User: The target is an ATP synthase F1 complex delta/epsilon subunit N-terminal domain-containing protein from Bacteria candidate phyla.

Target sequence: MAEQPRFKVKVFSPYQTFYKGTALSLSAQNATGPFDVLFNHGNFFTLISPGIVRVDTGYDTVEIEVTRGIMRVADNNVTLFANV

Starting nanobody, numbered sequentially along the chain: EVQLVESGGGLVQAGGSLRLSCAASGRTSDTVDMGWFRQAPGKERTFVARIIPFIDFPYYADSVKGRFTISRDNAKNTVYLQMNSLKPEDTAIYYCAAETLLGDDDEYDYWGQGTQVTVSS

Co-folded model of the target and the binder:
Amino acid sequence: MAEQPRFKVKVFSPYQTFYKGTALSLSAQNATGPFDVLFNHGNFFTLISPGIVRVDTGYDTVEIEVTRGIMRVADNNVTLFANV
Amino acid sequence: EVQLVESGGGLVQAGGSLRLSCAASGRTSDTVDMGWFRQAPGKERTFVARIIPFIDFPYYADSVKGRFTISRDNAKNTVYLQMNSLKPEDTAIYYCAAETLLGDDDEYDYWGQGTQVTVSS
């Protein structure tokens, strides 16, 4: 059975990694409101507003409380450096 | 697919300084973390410092905090370790390492050959 397309994700702080792996989707929020990242999302760089970042791994949902952060989306890779 | 080359090691007296360089080449755009580790003879390799390249955020082991400074030159894809107030216990082989998103684990994927630092009393 073909799997849905996935992208690579790392969500971390200077002191720990909250998630590193693949995802079907990631939900987060910035100054304009909530947004979702899926496979083949366009490149973008944003500050992350306080809230829960949700990573749908296809098997479970990883929820990460973020007070602030910086996210980069490029080439089916998502990097979120959180709580800085 | 990332190559790391260290330089700048040598012999220095206690209280002295050295600056290590780690030049990265190859596919560096996926690099999320770069750092320095060291290994003294007969000991485990231990963490020294790391930097998060896309925001230039440094982090240090307690044993080197205030004495060592990690930095990056984005234009040269080079990470530096400025080591000041060196002590004999800083004697070790220093390794540069990089983590990419292409690996599935939370481990450094690429390592340099190491450069020897020797601090005499």
């Amino acid at each position: 059975m073909a799997e849905q397309p996935r992208f690579k994700v790392k969500v971390f702080s200077p002191y720990q990694t909250f998630y590193k792996g693949t995802a079907l989707s990631l939900s987060a929020q910035n100054a304009t409101g909530p947004f979702d990242v899926l496979f083949n999302h366009g490149n973008f760089f944003t500050l992350i507003s306080p809230g829960i970042v949700r990573v749908d791994t296809g098997y479970d949902t990883v929820e990460i409380e973020v007070t602030r952060g910086i996210m980069r989306v490029a080439d089916n890779n998502v990097t979120l450096f959180a709580n800085v | 697919e990332v190559q790391l080359v260290e330089s700048g090691g040598g012999l220095v007296q206690a209280g002295g300084s050295l600056r290590l360089s780690c030049a990265a080449s190859g596919r560096t755009s996926d690099t999320v973390d770069m750092g320095w580790f060291r290994q003294a003879p007969g000991k485990e390799r231990t963490f020294v410092a790391r930097i998060i390249p896309f925001i230039d955020f440094p982090y240090y082991a307690d044993s080197v905090k205030g004495r060592f400074t990690i930095s990056r030159d984005n234009a040269k894809n080079t990470v530096y370790l400025q080591m000041n107030s060196l002590k004999p216990e800083d004697t070790a082989i220093y390794y540069c390492a990089a983590e990419t998103l292409l690996g599935d684990d939370d481990e450094y994927d690429y390592w340099g050959q190491g450069t020897q630092v020797t601090v005499s009393s």

Reply: All structures and binding effects here are computed, and only experiments could confirm them.

User: What does D30S+G103T do to the nanobody?

Reply: Predicted binding is greatly improved. The starting design has no reliable placement on the target, whereas this candidate does. S30 in CDR1 only grazes target N77, and T103 in CDR3 grazes target K20. Such light contacts hardly explain the gain; removing a charge or replacing a flexible glycine may help the loops settle. Both substitutions are carried forward in the best design so far.

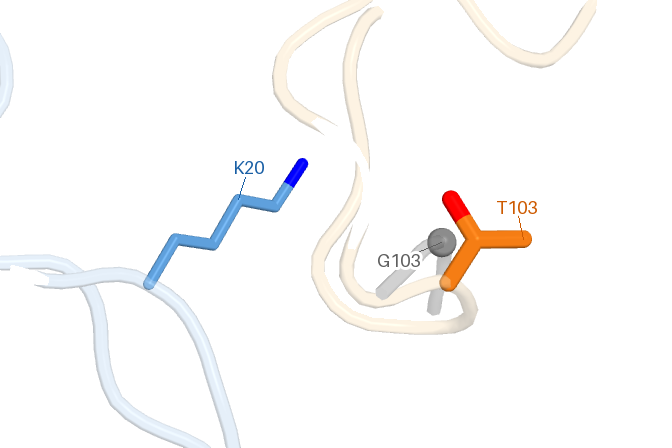
G103T beside target K20, with the old side chain gray, the new one orange and target residues blue. In every panel, a dashed line is a polar contact in that particular model; the text goes by what most predictions agree on, which may be fewer bonds.

User: How does F57K+T100K compare with that?

Reply: The modelled interaction gets much weaker, and the binder can no longer be placed with confidence. In the best design so far, F57 in CDR2 rests against target P14 and F81, while T100 in CDR3 has a backbone hydrogen bond to target K20. One new lysine replaces a hydrophobic contact and the other adds positive charge near a target lysine, so either could be responsible.

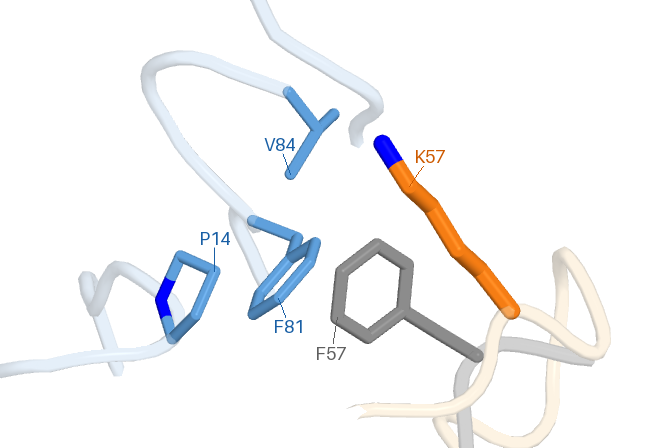
F57K with target P14, F81 and V84.

User: What about F57V+D106E?

Reply: The calculation disfavors it. Valine loses the contacts F57 makes with target P14 and F81, probably because it is too short. In CDR3, E106 still touches and hydrogen-bonds to target T17 but lacks the salt bridge D106 forms with target K10. Binder D104 also loses its salt bridge to target K8. Keeping the same chemical class evidently does not guarantee the same contacts.

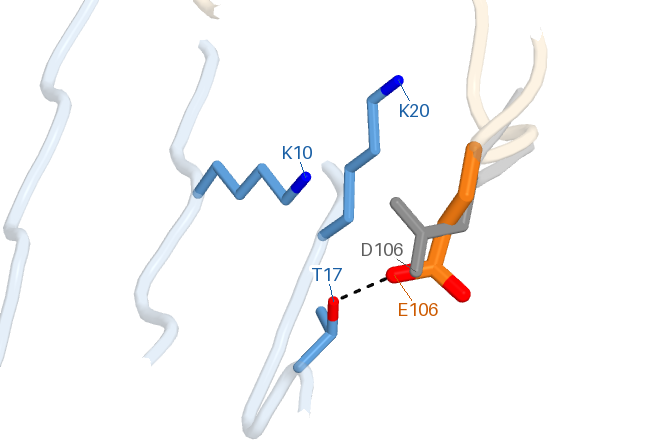
D106E with target K10, T17 and K20.

User: And S29H+S30L, in CDR1?

Reply: Predicted binding is reduced. S29 hydrogen-bonds to target D75 and, through the backbone, to target R72; histidine merely brushes both. L30 lies more fully against target N77 and binder F54 gains contact with target F81, but binder V32 leaves target F12 and binder L101 leaves target K20. The bulkier pair seems to disturb the fit well beyond its own loop.

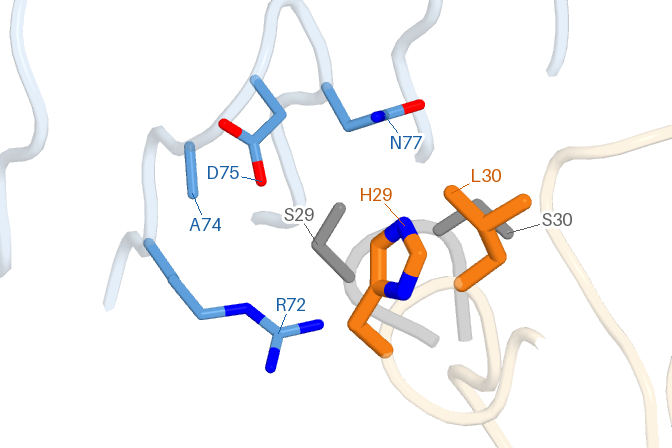
S29H+S30L with target R72, A74, D75 and N77.

User: What happens with I52M+Y59H, in CDR2?

Reply: Predicted binding is essentially unchanged. Methionine sits against target F12 and F81 just as isoleucine does, suggesting that this aromatic patch accepts either hydrophobic side chain. H59 gives up the contact Y59 has with target P14, at no evident net cost. Neither substitution is kept.

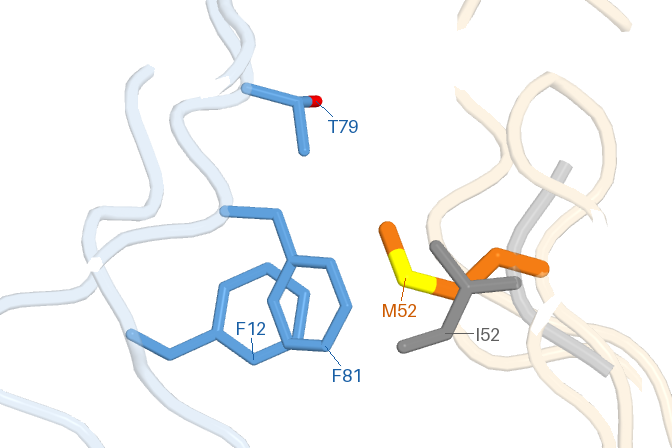
I52M with target F12, T79 and F81.

User: How does F57W+E107D fare?

Reply: It is computed to be favorable and becomes the best design so far. W57 stays against target F81, though it loses the P14 contact. In CDR3, D107 only skims target K20, as E107 did. The broader indole ring may suit F81, but no new contact accounts for the gain, and the credit cannot be divided between the substitutions.

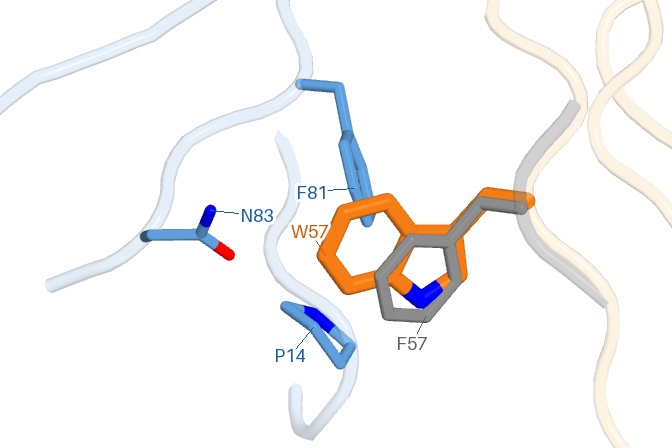
F57W with target P14, F81 and N83.

User: From there, what does W57E+L101D do?

Reply: Predicted binding drops sharply, leaving no dependable model of the complex. W57 normally meets target F81. L101 in CDR3 nestles among target K8, V9, K10, K20 and N77, with a backbone hydrogen bond to K8. An aspartate might seem suited to those lysines, but lysine also has a long hydrocarbon stem that leucine can lie against. Losing nonpolar contact at both positions is a plausible cause.

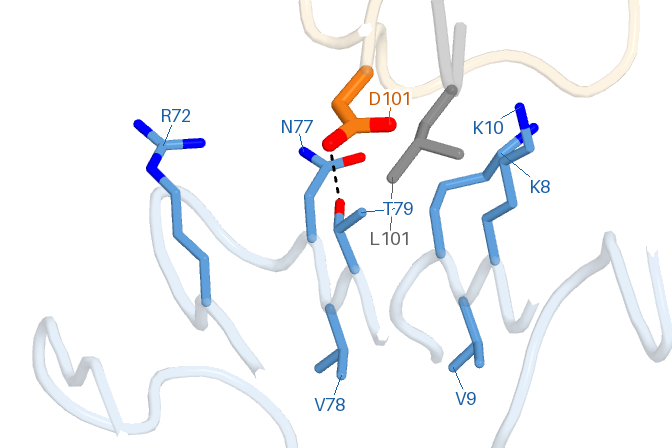
L101D with target K8, V9, K10, R72, N77, V78 and T79.

User: What is the result of S30F+T103D?

Reply: The modelled interaction gets weaker. F30 makes fuller contact with target N77 than serine does, and D103 forms a backbone hydrogen bond to target K20, where threonine only grazes K8 and K20. Meanwhile binder V32 loses contact with target K10. The local gains may come at the expense of the wider fit.

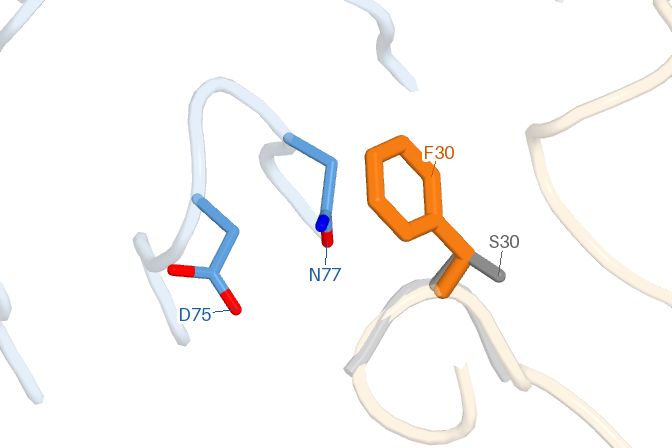
S30F with target D75 and N77.

User: What about T31I alone?

Reply: Predicted binding is improved, so this is now the best design so far. The gain belongs to this single CDR1 substitution, yet the contacts do not explain it: threonine and isoleucine both have only marginal contact with target R72. An effect on the loop's shape is possible.

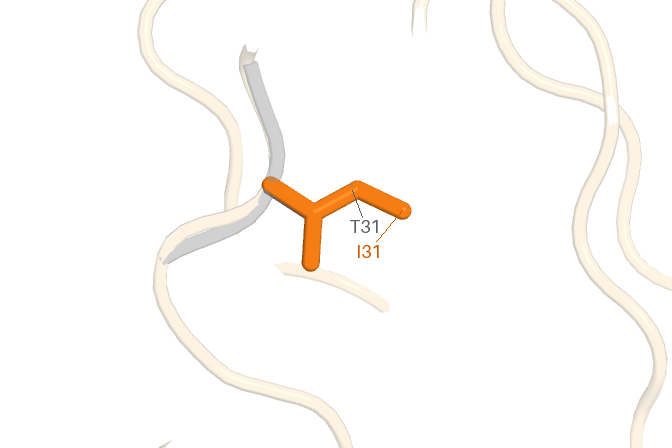
T31I, with no target residue close enough to be drawn.

User: How does L101K+L102D do?

Reply: It is strongly disfavored by the calculation, which finds no convincing way to seat the binder. L102 has just a glancing contact with target K8, but L101 is surrounded by target K8, K10 and K20, which could repel another lysine. Both charges tried at position 101 accompany a large predicted loss, suggesting a nonpolar site, although each comes with a second substitution.

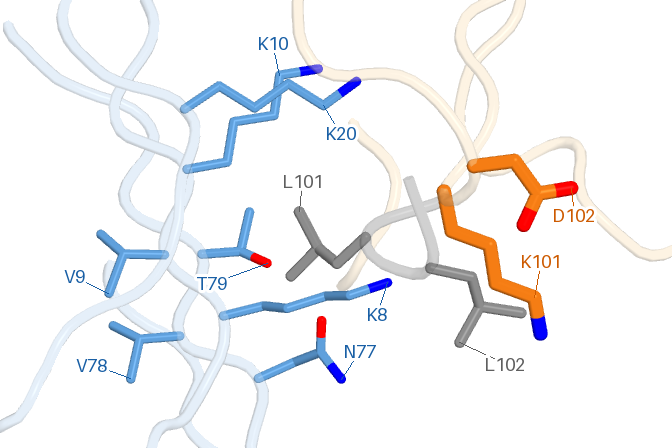
L101K+L102D with target K8, V9, K10, K20, N77, V78 and T79.

User: And D105T, in CDR3?

Reply: The modelled interaction stays about the same, and the substitution is not adopted. Threonine retains the backbone hydrogen bond to target K20, which suggests the aspartate's charge is not needed here. Binder D104 loses its salt bridge to target K8, so that bridge also appears dispensable in this setting.

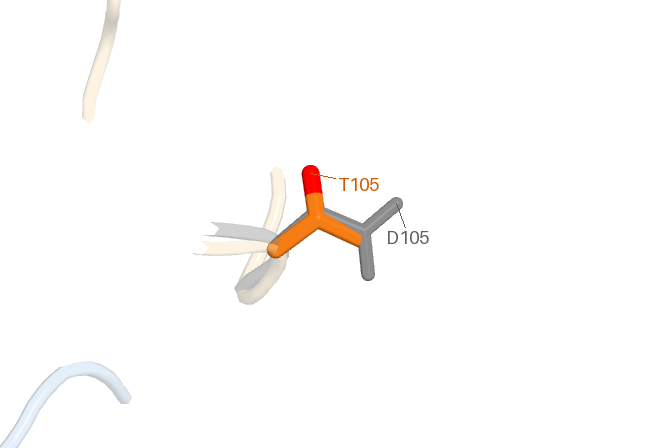
D105T, with no target residue near enough to be shown.

User: What does S30N+D107E give?

Reply: This pair is computed to be unfavorable. N30 gains a hydrogen bond to target N77, while E107 loses the faint contact with target K20. Elsewhere in CDR3, T103 gains a backbone hydrogen bond to K20, but E99 no longer lies against target K10, L101 leaves target V9, and D104 loses its salt bridge to target K8. The new hydrogen bonds apparently do not make up for a looser CDR3.

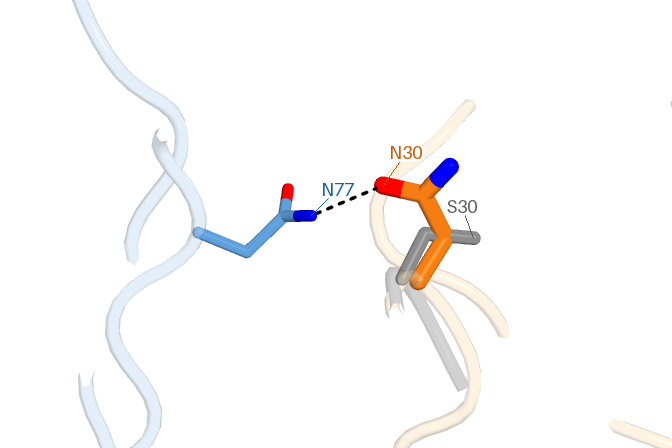
S30N with target N77.

User: What happens with L101F?

Reply: Predicted binding is reduced. Phenylalanine keeps the backbone hydrogen bond to target K8 and the contacts with K8, V9, K10 and N77, but loses K20. Binder S29 also switches its backbone hydrogen bond from target R72 to N77. Since this substitution stands alone, it suggests that hydrophobicity is not enough and that leucine's branched shape fits better than a flat ring.

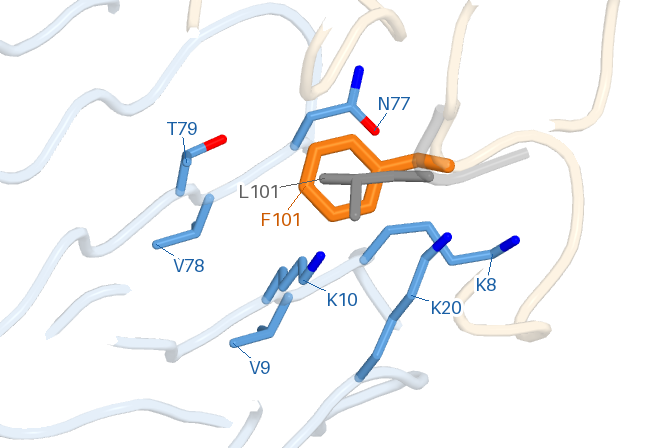
L101F with target K8, V9, K10, K20, N77, V78 and T79.

User: How about E99Y+T100E, in CDR3?

Reply: The modelled interaction becomes far weaker, with no trustworthy bound arrangement. E99 lies against target K10 and forms salt bridges with K10 and K20, which tyrosine cannot do. Placing a glutamate next door does not compensate, and it might itself disturb the backbone hydrogen bond between binder T100 and target K20.

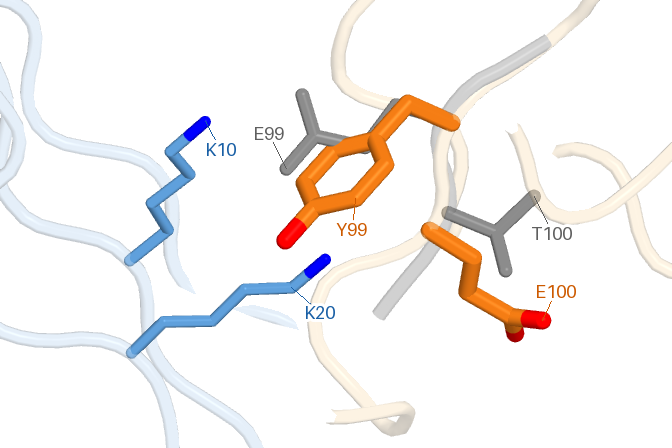
E99Y+T100E laid onto the earlier design's pose, with target K10 and K20.

User: What does I52E+D104N do?

Reply: Predicted binding is greatly reduced. E52 still touches target F12 but loses F81, and a carboxylate is probably a poor partner for these rings. N104 trades the salt bridge to target K8 for contact with target G21. Binder E99 also loses its close fit against target K10, and binder L101 leaves target V9. The K8 bridge disappears harmlessly with D105T, which casts suspicion on I52E without isolating it.

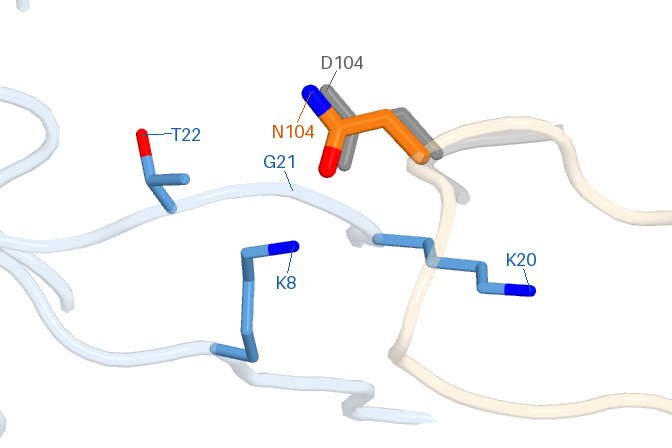
D104N with target K8, K20, G21 and T22.

User: And V32A+T100E?

Reply: The calculation strongly disfavors it and cannot settle on a bound position. V32 in CDR1 rests against target F12, which alanine may be too small to reach. T100, with its backbone hydrogen bond to target K20, is again replaced. Every candidate with a charge at position 100 loses its modelled placement, but each also alters another contact residue, so the cause stays open.

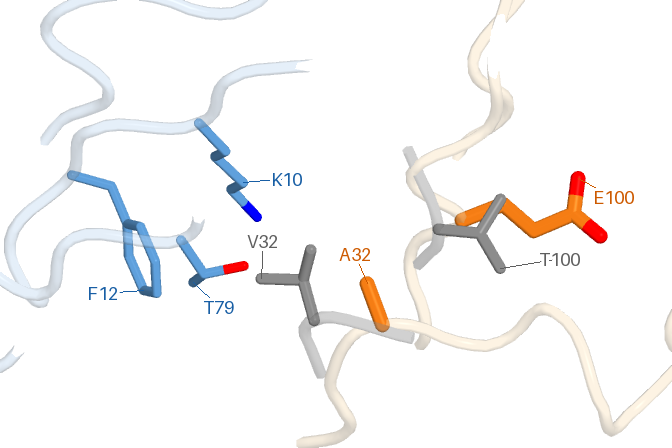
V32A+T100E with target K10, F12 and T79.

User: What is the effect of S29Y?

Reply: The modelled interaction gets weaker. Tyrosine keeps the backbone hydrogen bond to target R72 and lies against D75 and N77, while binder F54 gains contact with target F81. However, serine's hydrogen bond to D75 is gone, as it is with histidine. A small hydroxyl side chain seems to suit this target aspartate better than a ring.

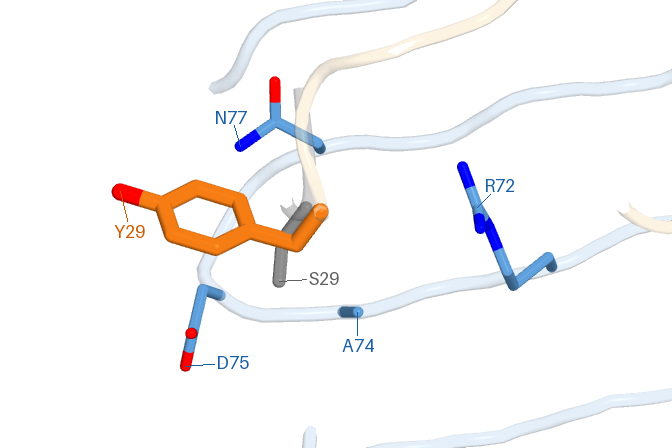
S29Y with target R72, A74, D75 and N77.

User: How does E99D+L102Y fare?

Reply: It is computed to be highly unfavorable. D99 keeps the salt bridges to target K10 and K20 but no longer lies against K10. Y102, like leucine, only brushes target K8. Binder T103 gains hydrogen bonding to K20, yet in CDR1, S29 loses its hold on target D75 and V32 leaves target F12. The shorter acid or the bulkier tyrosine may shift the binder enough to pull CDR1 away.

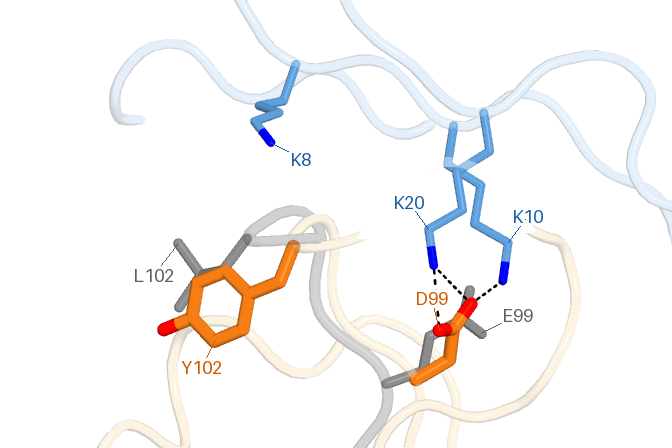
E99D+L102Y with target K8, K10 and K20.

User: Which design is best overall, and what does this target want from a binder?

Reply: The best carries D30S+T31I+F57W+G103T+E107D, with a confidently modelled interface and far better predicted binding than the start.

Final sequence: EVQLVESGGGLVQAGGSLRLSCAASGRTSSIVDMGWFRQAPGKERTFVARIIPFIDWPYYADSVKGRFTISRDNAKNTVYLQMNSLKPEDTAIYYCAAETLLTDDDDYDYWGQGTQVTVSS

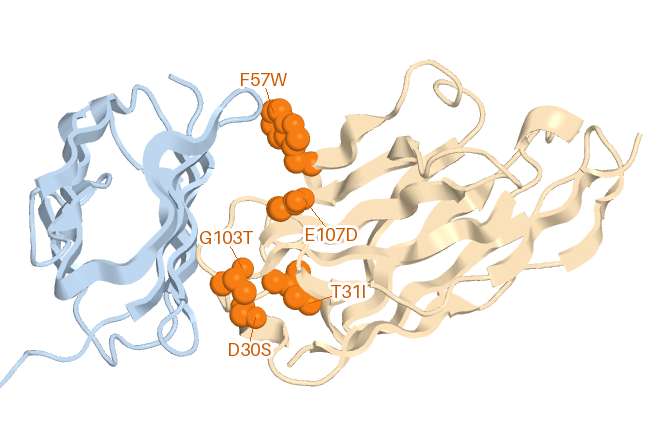
The final complex, with the target pale blue, the binder pale orange and side chains that differ from the start as orange spheres.

The predictions favor hydrophobic side chains over the target's nonpolar strand surface. Binder V32 meets target F12, I52 meets F12 and F81, and a large aromatic at binder position 57 meets F81. Methionine appears tolerated at 52. Binder F54 covers target F45, I70, R72 and T79, and I55 covers I70 and F81, though neither is varied here.

Around target K8, K10 and K20, the predictions favor leucine at binder position 101 with well-placed acids nearby: E99 for K10 and K20, D106 for K10 and T17, and, less critically, D104 for K8. Binder positions 100 and 105 contribute backbone hydrogen bonds to K20. In CDR1, the calculation prefers serine at 29 for target D75, serine at 30 and isoleucine at 31.

The predictions argue against rings at binder positions 29 and 101. With less certainty, because the substitutions come in pairs, they also disfavor charges at 52, 57, 100 and 101, larger residues at 30, smaller ones at 32 and 57, and changing the length of the acids at 99 and 106.